Interviewer: The target is an XRE family transcriptional regulator from Paenibacillus: MSVAIVIKLESVLSEAGITKNALAREAKVRPNLIYDMCDGKTKRIDLETLSVILDTLISMTGRRYSLSDILEYIEDVKQ

The starting nanobody, numbered sequentially along its chain, is: QVQLVESGGGSVQPGESLRLSCQASGRISSIYRMAWYRQAPGKQRELVARITSSGSIEYGDSAWGRFTISRDNTRNTVYLQMTSLNVEDTAVYYCNGIIIERGYGARAGQYWGRGTQVTVSS

This is the structural model for those sequences.
Amino acid sequence: MSVAIVIKLESVLSEAGITKNALAREAKVRPNLIYDMCDGKTKRIDLETLSVILDTLISMTGRRYSLSDILEYIEDVKQ
Amino acid sequence: QVQLVESGGGSVQPGESLRLSCQASGRISSIYRMAWYRQAPGKQRELVARITSSGSIEYGDSAWGRFTISRDNTRNTVYLQMTSLNVEDTAVYYCNGIIIERGYGARAGQYWGRGTQVTVSS
């Protein structure tokens, strides 16, 4: 069956104590971009935008983040 | 650790209704997707319904407009309202979830409940 790419941004923000608006402001992206990612509505994202989000998270927290903290492949259930 | 627990199964006569519940508990940061699957003896497990965090719903062929999936995000619970049940609906119904765990380096995982038996017989 189809595979699932899970966007974990909401969980990352919650764990770090960062609001969606704070991330959007620091990353200089529209807040709706962050809201859509957190709501699981995003189907397409620019690689540059994804890089900026990662860089901004690292800058705001001092923690290391990688792509796997934001996106994760979960093999879907076969019927 | 995350657990999914189904309830609401039982024995009913054809034409009757049942409502299944599945509650997710444990170290949950967010629920990405919840689903109901079923498996009758000697048959492959099949999708009944799934619902995403954005509210998008997909029904399997077995639902045929008779089943409705819904969720209560405040209780981490998903429901399957089954109506107009017939003998072919007899199966173990499994809750399935893609859930992001709470904690540093949080991981998404796929979780299964133990299942709840639904038996439709005259």

Designer: All the structures and outcomes here are computed predictions, untested by experiment.

Interviewer: In what direction, if any, do the binder substitutions Ser53→Ala, Tyr104→Pro and Ala106→Gly together move binding?

Designer: Predicted binding stays put. In CDR2, Ala53 gives up a hydrogen bond to the backbone of target Asp39. In CDR3, Pro104 loses contact with target Arg63, while Gly106 keeps a backbone hydrogen bond to target Lys8. The losses may be cheap, or offset by a gain. The starting design remains the running best.

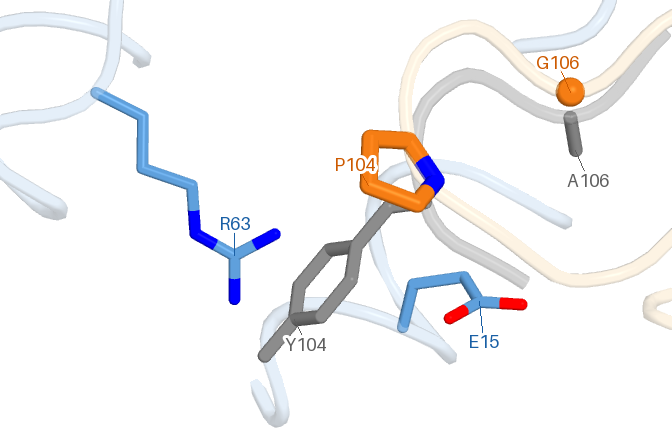
Ala106→Gly and Tyr104→Pro, with old side chains gray, new ones orange, and target Glu15 and Arg63 blue. The close-ups each come from a single predicted structure, whose polar contacts are dashed; only those that persist from model to model count as bonds in the text.

Interviewer: How does Ser30→Gly compare with the running best in affinity?

Designer: The predictions match closely. This CDR1 serine hydrogen-bonds to Ser11 on a target helix, which glycine only brushes. Binder Ser53 also loses its hydrogen bond, so neither seems essential.

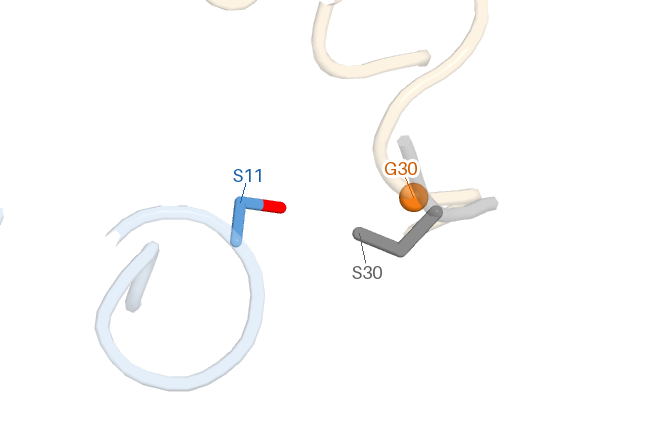
Ser30→Gly beside target Ser11.

Interviewer: Is Arg50→Leu a stronger binder, a weaker binder, or no change?

Designer: No change is predicted. This CDR2 position trades a glancing contact with target Ser2 for packing against target Met1. A chain end is often mobile and may offer little grip.

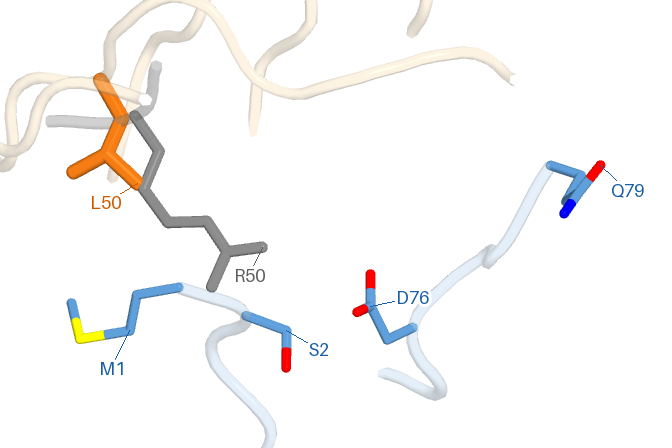
Arg50→Leu with target Met1, Ser2, Asp76 and Gln79.

Interviewer: How's binding affected by Asn96→Leu, Ile100→Glu and Ala108→Tyr, all in CDR3?

Designer: Negatively, in the prediction, and the binder can't be placed reliably. Beforehand, Ile100 rests on target Val6 and Lys8, and Ala108 on the target's strand residues Val6, Glu72 and Ile74. Charge or bulk may suit that largely nonpolar patch poorly, but I can't single out one substitution.

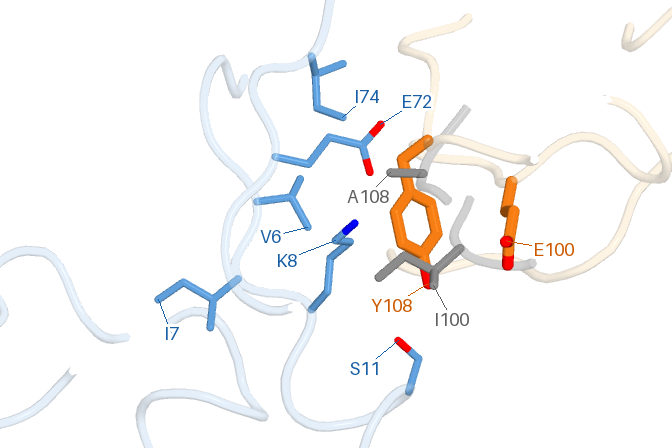
Ala108→Tyr and Ile100→Glu with target Val6, Lys8, Glu72 and Ile74.

Interviewer: What does Arg107→Lys do to binding?

Designer: Nothing notable; modelled binding holds steady. Both side chains at this CDR3 position are positive, and both only skim target Lys8 and Glu72.

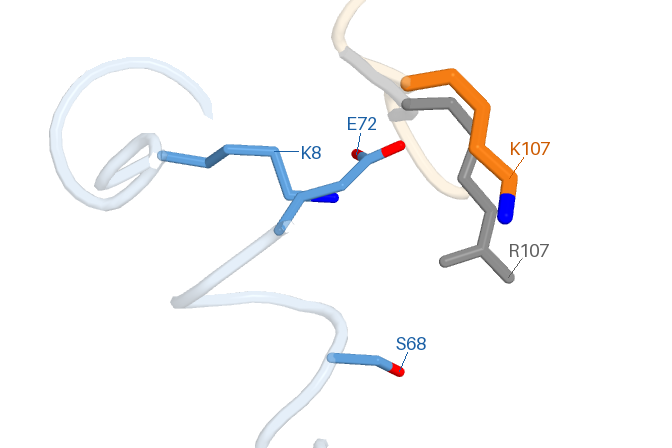
Arg107→Lys with target Lys8, Ser68 and Glu72.

Interviewer: Which way, if any, does Ser53→Asp move binding?

Designer: Neither way, by prediction. The hydrogen bond to the backbone of target Asp39 goes, and the new negative charge sits near target Glu10. That looks unfavorable, and the contacts don't explain why it is tolerated.

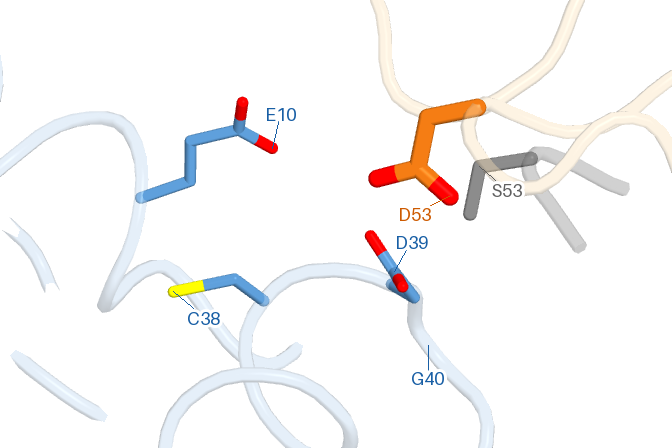
Ser53→Asp with target Glu10, Cys38, Asp39 and Gly40.

Interviewer: How does Gly109→Ser measure up against the running best?

Designer: Its computed affinity is about the same. Either residue at this CDR3 position just grazes target Ile74. Binder Ile100 loses its packing against target Val6 at no evident cost. We still hold the starting design.

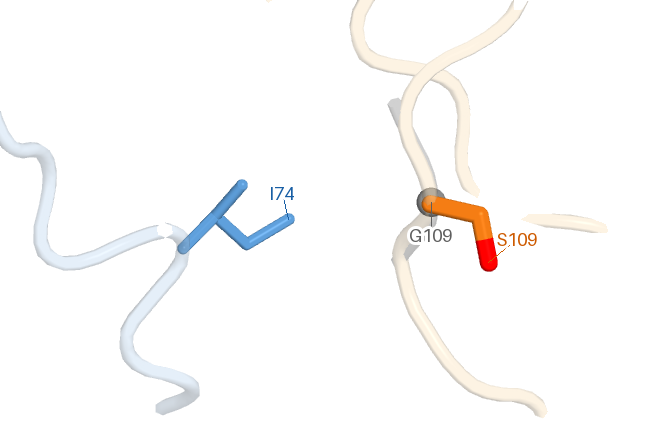
Gly109→Ser beside target Ile74.

Interviewer: Sort Ser30→Met into a bin: stronger, weaker or unchanged.

Designer: A stronger predicted binder. The hydrogen bond to target Ser11 gives way to packing against neighboring Glu10, and binder Ser53 loses its hydrogen bond. Since glycine here brings no gain, the benefit probably comes from methionine's long, flexible side chain lying against the target helix. Met30 joins the running best.

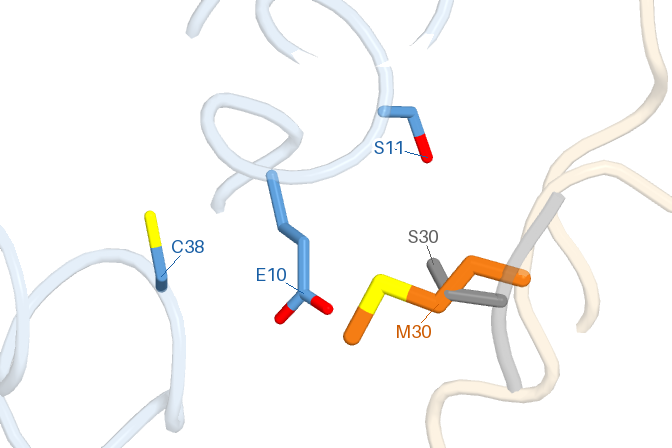
Ser30→Met with target Glu10, Ser11 and Cys38.

Interviewer: How is binding affected by Tyr104→Asp?

Designer: Negatively, as modelled. In the running best, the tyrosine lies against target Arg63 and Tyr65 and hydrogen-bonds to the backbone of target Arg64. The short aspartate loses all that and only brushes target Glu15, another acid. Binder Ser54 also slips off target Asp39. Tyr104 stays.

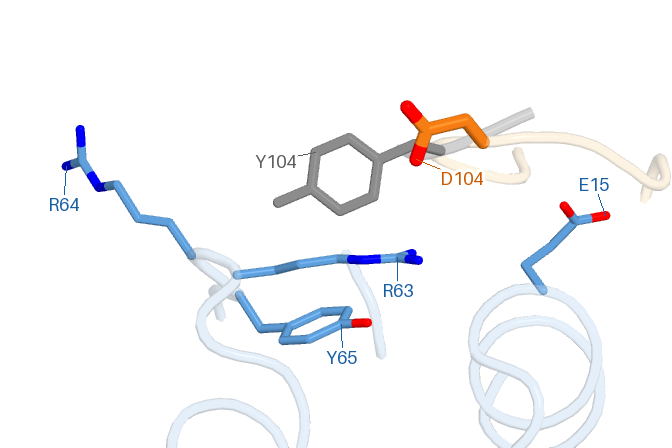
Tyr104→Asp with target Glu15, Arg63, Arg64 and Tyr65.

Interviewer: What do Ser54→Gly, Arg107→Met and Gly109→Tyr do together?

Designer: They greatly weaken predicted binding, leaving no trustworthy structure of the complex. In the running best, Ser54 contacts target Asp39, and Arg107 now forms a salt bridge with target Glu72. Methionine can't supply that charge, and a ring replacing Gly109 might crowd target Ile74, but these are guesses. None is kept.

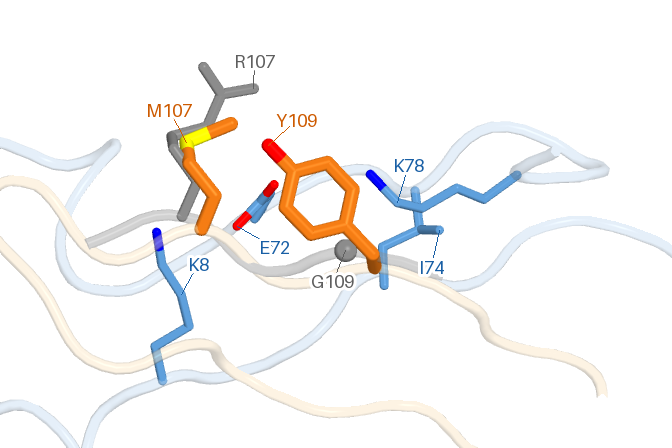
Arg107→Met and Gly109→Tyr with target Lys8, Glu72, Ile74 and Lys78.

Interviewer: In what direction, if any, does Gln110→Phe move binding?

Designer: Upward, by prediction. This CDR3 glutamine makes only light contact in the running best, whereas phenylalanine settles against target Ser2, Val3, Ala4, Ile74, Glu75 and Asp76. The ring plausibly covers nonpolar surface across the strands from both ends of the target chain. Binder Tyr32 and Ser53 gain hydrogen bonds to the target backbone and binder Ile98 meets target Ile74, though binder Trp112 leaves target Val77. Phe110 is carried forward.

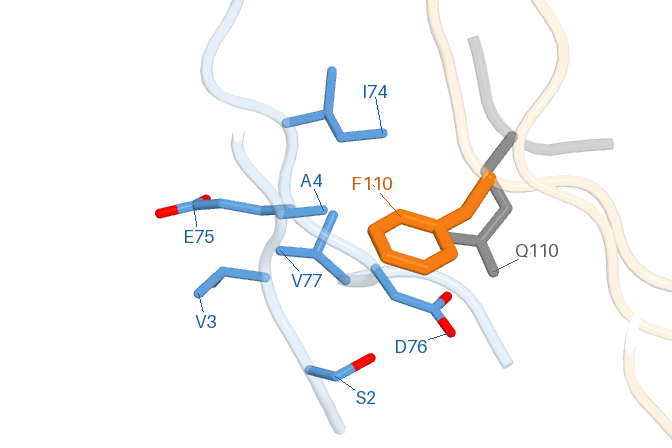
Gln110→Phe with target Ser2, Val3, Ala4, Ile74, Glu75 and Asp76.

Interviewer: How does Ala106→Gly alone compare with the running best?

Designer: It comes out ahead in predicted affinity and is kept. The backbone hydrogen bond to target Lys8 persists, while binder Ile100 gains contact with target Ser11 and the backbone of binder Gly103 bonds to target Glu15. Glycine's flexibility may let CDR3 settle against the target helix.

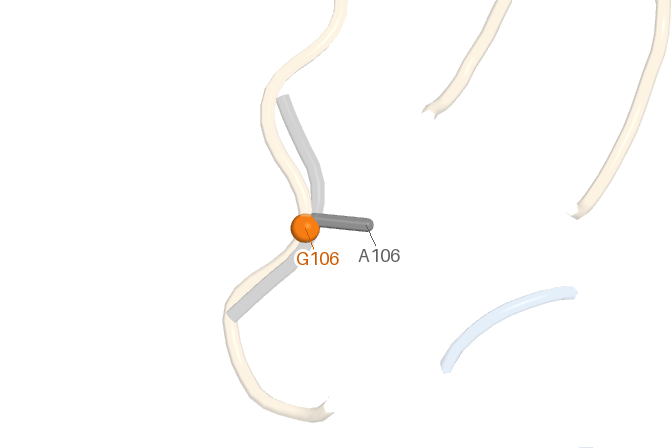
Ala106→Gly, with no target residue near enough to be drawn.

Interviewer: Which bin for Tyr104→Pro alone: stronger, weaker or unchanged?

Designer: Weaker, as computed, so it is dropped. Proline loses the tyrosine's contacts with target Arg63, Arg64 and Tyr65, and binder Gly103 loses its bond to target Glu15. This suggests that proline's cost and the benefit of Gly106 may cancel in the first step.

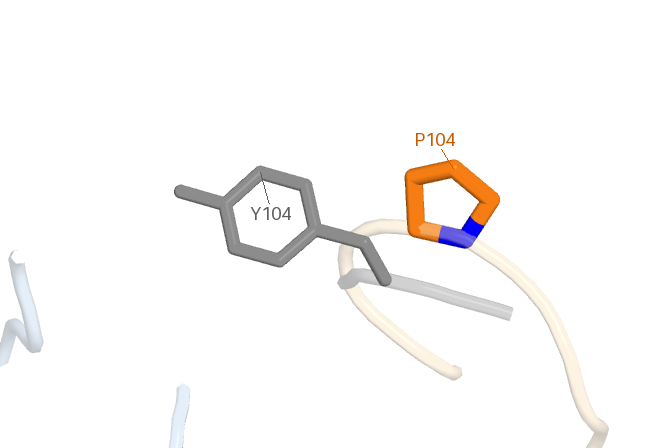
Tyr104→Pro, with the old binder laid onto the new pose and no target residue near enough to be drawn.

Interviewer: How's binding affected by Arg102→Lys, Gly106→Ala and Phe110→Gln?

Designer: Negatively, the prediction says. Gln110 offers a hydrogen bond to the backbone of target Glu75 in place of the ring's broad packing, and binder Tyr32 and Gly103 lose their hydrogen bonds. Undoing two helpful substitutions probably explains the drop. Lys102 loses a faint contact with target Glu15, but its own effect is unknown. The running best stands.

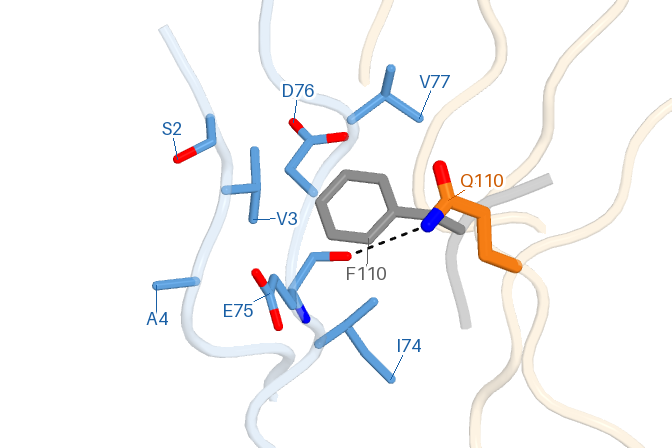
Phe110→Gln with target Val3, Ala4, Ile74, Glu75 and Asp76.

Interviewer: What does Arg107→Thr do to binding?

Designer: It weakens modelled binding. Threonine is short and neutral, and the salt bridge to target Glu72 disappears. With lysine tolerated earlier, albeit in a design lacking that bridge, a long, positive side chain seems preferred. Arg107 stays.

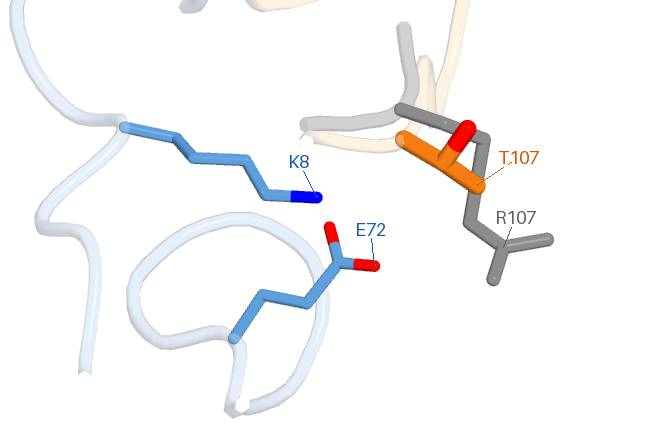
Arg107→Thr with target Lys8 and Glu72.

Interviewer: Which way, if any, do Thr52→Phe, Ser54→Tyr and Ser56→Asp in CDR2 move binding?

Designer: Predicted binding goes up, and all three enter the running best. Where Ser54 meets only target Asp39, Tyr54 extends along the target's Gly40 and Lys41 loop as well and hydrogen-bonds to its Lys43. Binder Ile100 loses contact with target Ser11. Binder positions 52 and 56 have no lasting contact before or after, so tyrosine is the likeliest contributor, though no step isolates it.

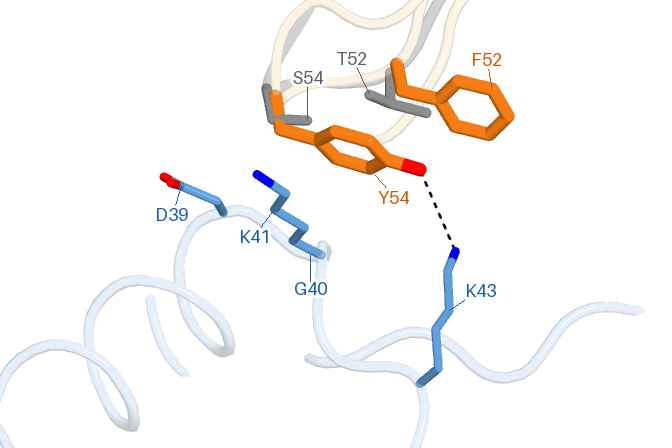
Ser54→Tyr and Thr52→Phe with target Asp39, Gly40, Lys41 and Lys43.

Interviewer: How does Asn96→Gln compare with the running best?

Designer: It is a close match in expected affinity and isn't adopted. Both amides scarcely reach target Asp76. Binder Tyr54 loses its hydrogen bond to target Lys43, hinting that this bond is dispensable.

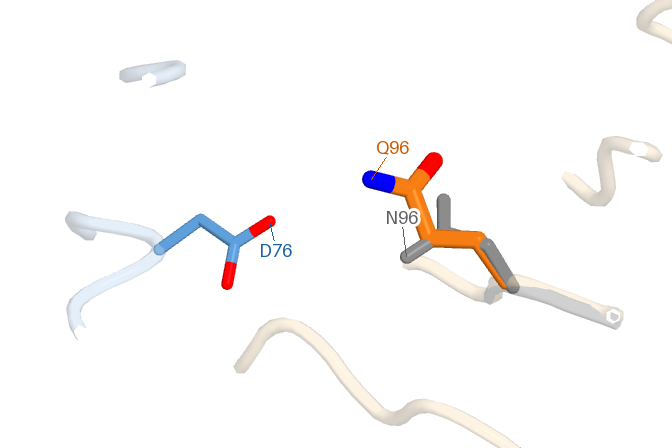
Asn96→Gln beside target Asp76.

Interviewer: Is Tyr104→Val stronger, weaker or unchanged?

Designer: Unchanged, by prediction, so Tyr104 remains. In this running best the tyrosine only grazes target Glu15 and Arg64, and valine similarly grazes target Glu15 and Arg63. There may be less to lose now than when aspartate and proline each prove costly, or valine may simply suit the loop better than they do.

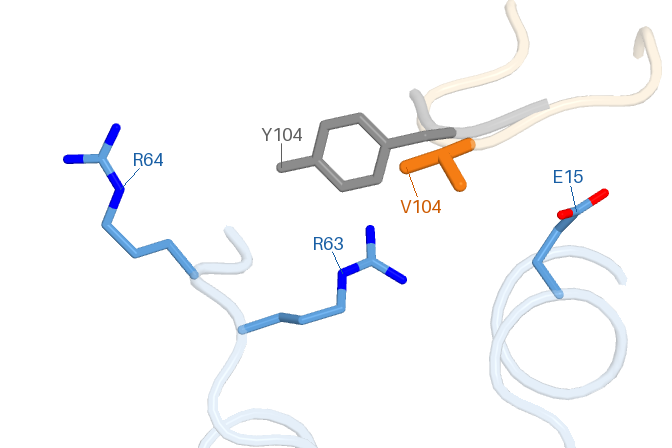
Tyr104→Val with target Glu15, Arg63 and Arg64.

Interviewer: How is binding affected by Met30→His, Ser53→Tyr and Arg107→Tyr?

Designer: Very negatively in the prediction, with no dependable placement of the binder. The substitutions replace the methionine lying against target Glu10, the small serine bonded to target Asp39, and the positive charge near target Glu72. Any of the rings might fit poorly, and their effects can't be separated. None is kept.

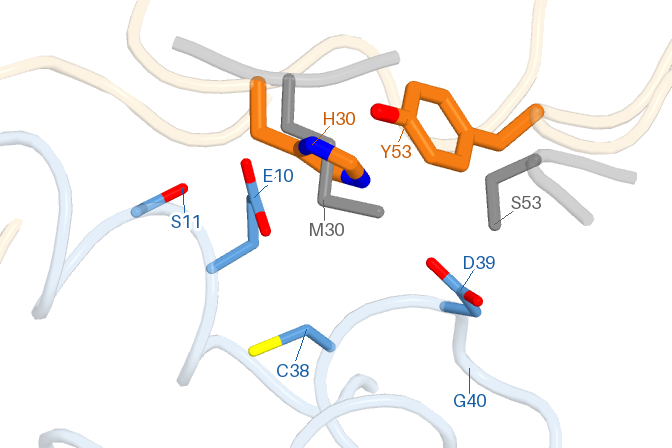
Met30→His and Ser53→Tyr with target Glu10, Ser11, Cys38, Asp39 and Gly40.

Interviewer: Which design is best overall?

Designer: The one carrying Ser30→Met, Thr52→Phe, Ser54→Tyr, Ser56→Asp, Ala106→Gly and Gln110→Phe. It is predicted to bind far better than the start, with a confidently modelled interface. Its sequence is: QVQLVESGGGSVQPGESLRLSCQASGRISMIYRMAWYRQAPGKQRELVARIFSYGDIEYGDSAWGRFTISRDNTRNTVYLQMTSLNVEDTAVYYCNGIIIERGYGGRAGFYWGRGTQVTVSS

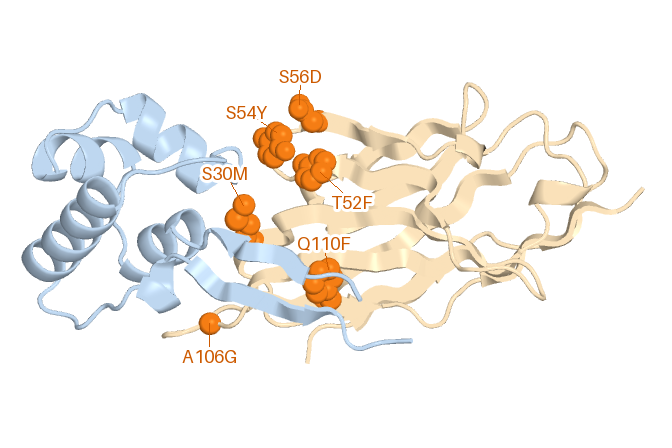
The whole final complex, with the target pale blue, the binder pale orange, and side chains that differ from the start as orange spheres.

Interviewer: What does this target want from a binder?

Designer: The predictions favor nonpolar cover for its strands. Binder Phe110 spreads over target Val3, Ala4 and Ile74, while binder Ile98, Ile100 and Ala108 cover target Ile74 or Val6. Binder Tyr32 and framework Trp112 add packing and hydrogen bonds, though they, like Ile98, are never varied.

Around that core, they favor a binder with methionine at 30 against target Glu10, flexible glycine at 106, and a long, positive side chain at 107 near target Glu72. Tyrosine at 54 also looks useful, though it is only seen alongside Phe52 and Asp56. The hydrogen bonds from binder serines 30 and 53 appear expendable.

They disfavor aspartate or proline at binder position 104, threonine at 107, and glutamine in place of Phe110. With less certainty, because the evidence comes from combined substitutions, they also argue against a negative charge at 100 and bulky rings at the small positions 53, 108 and 109.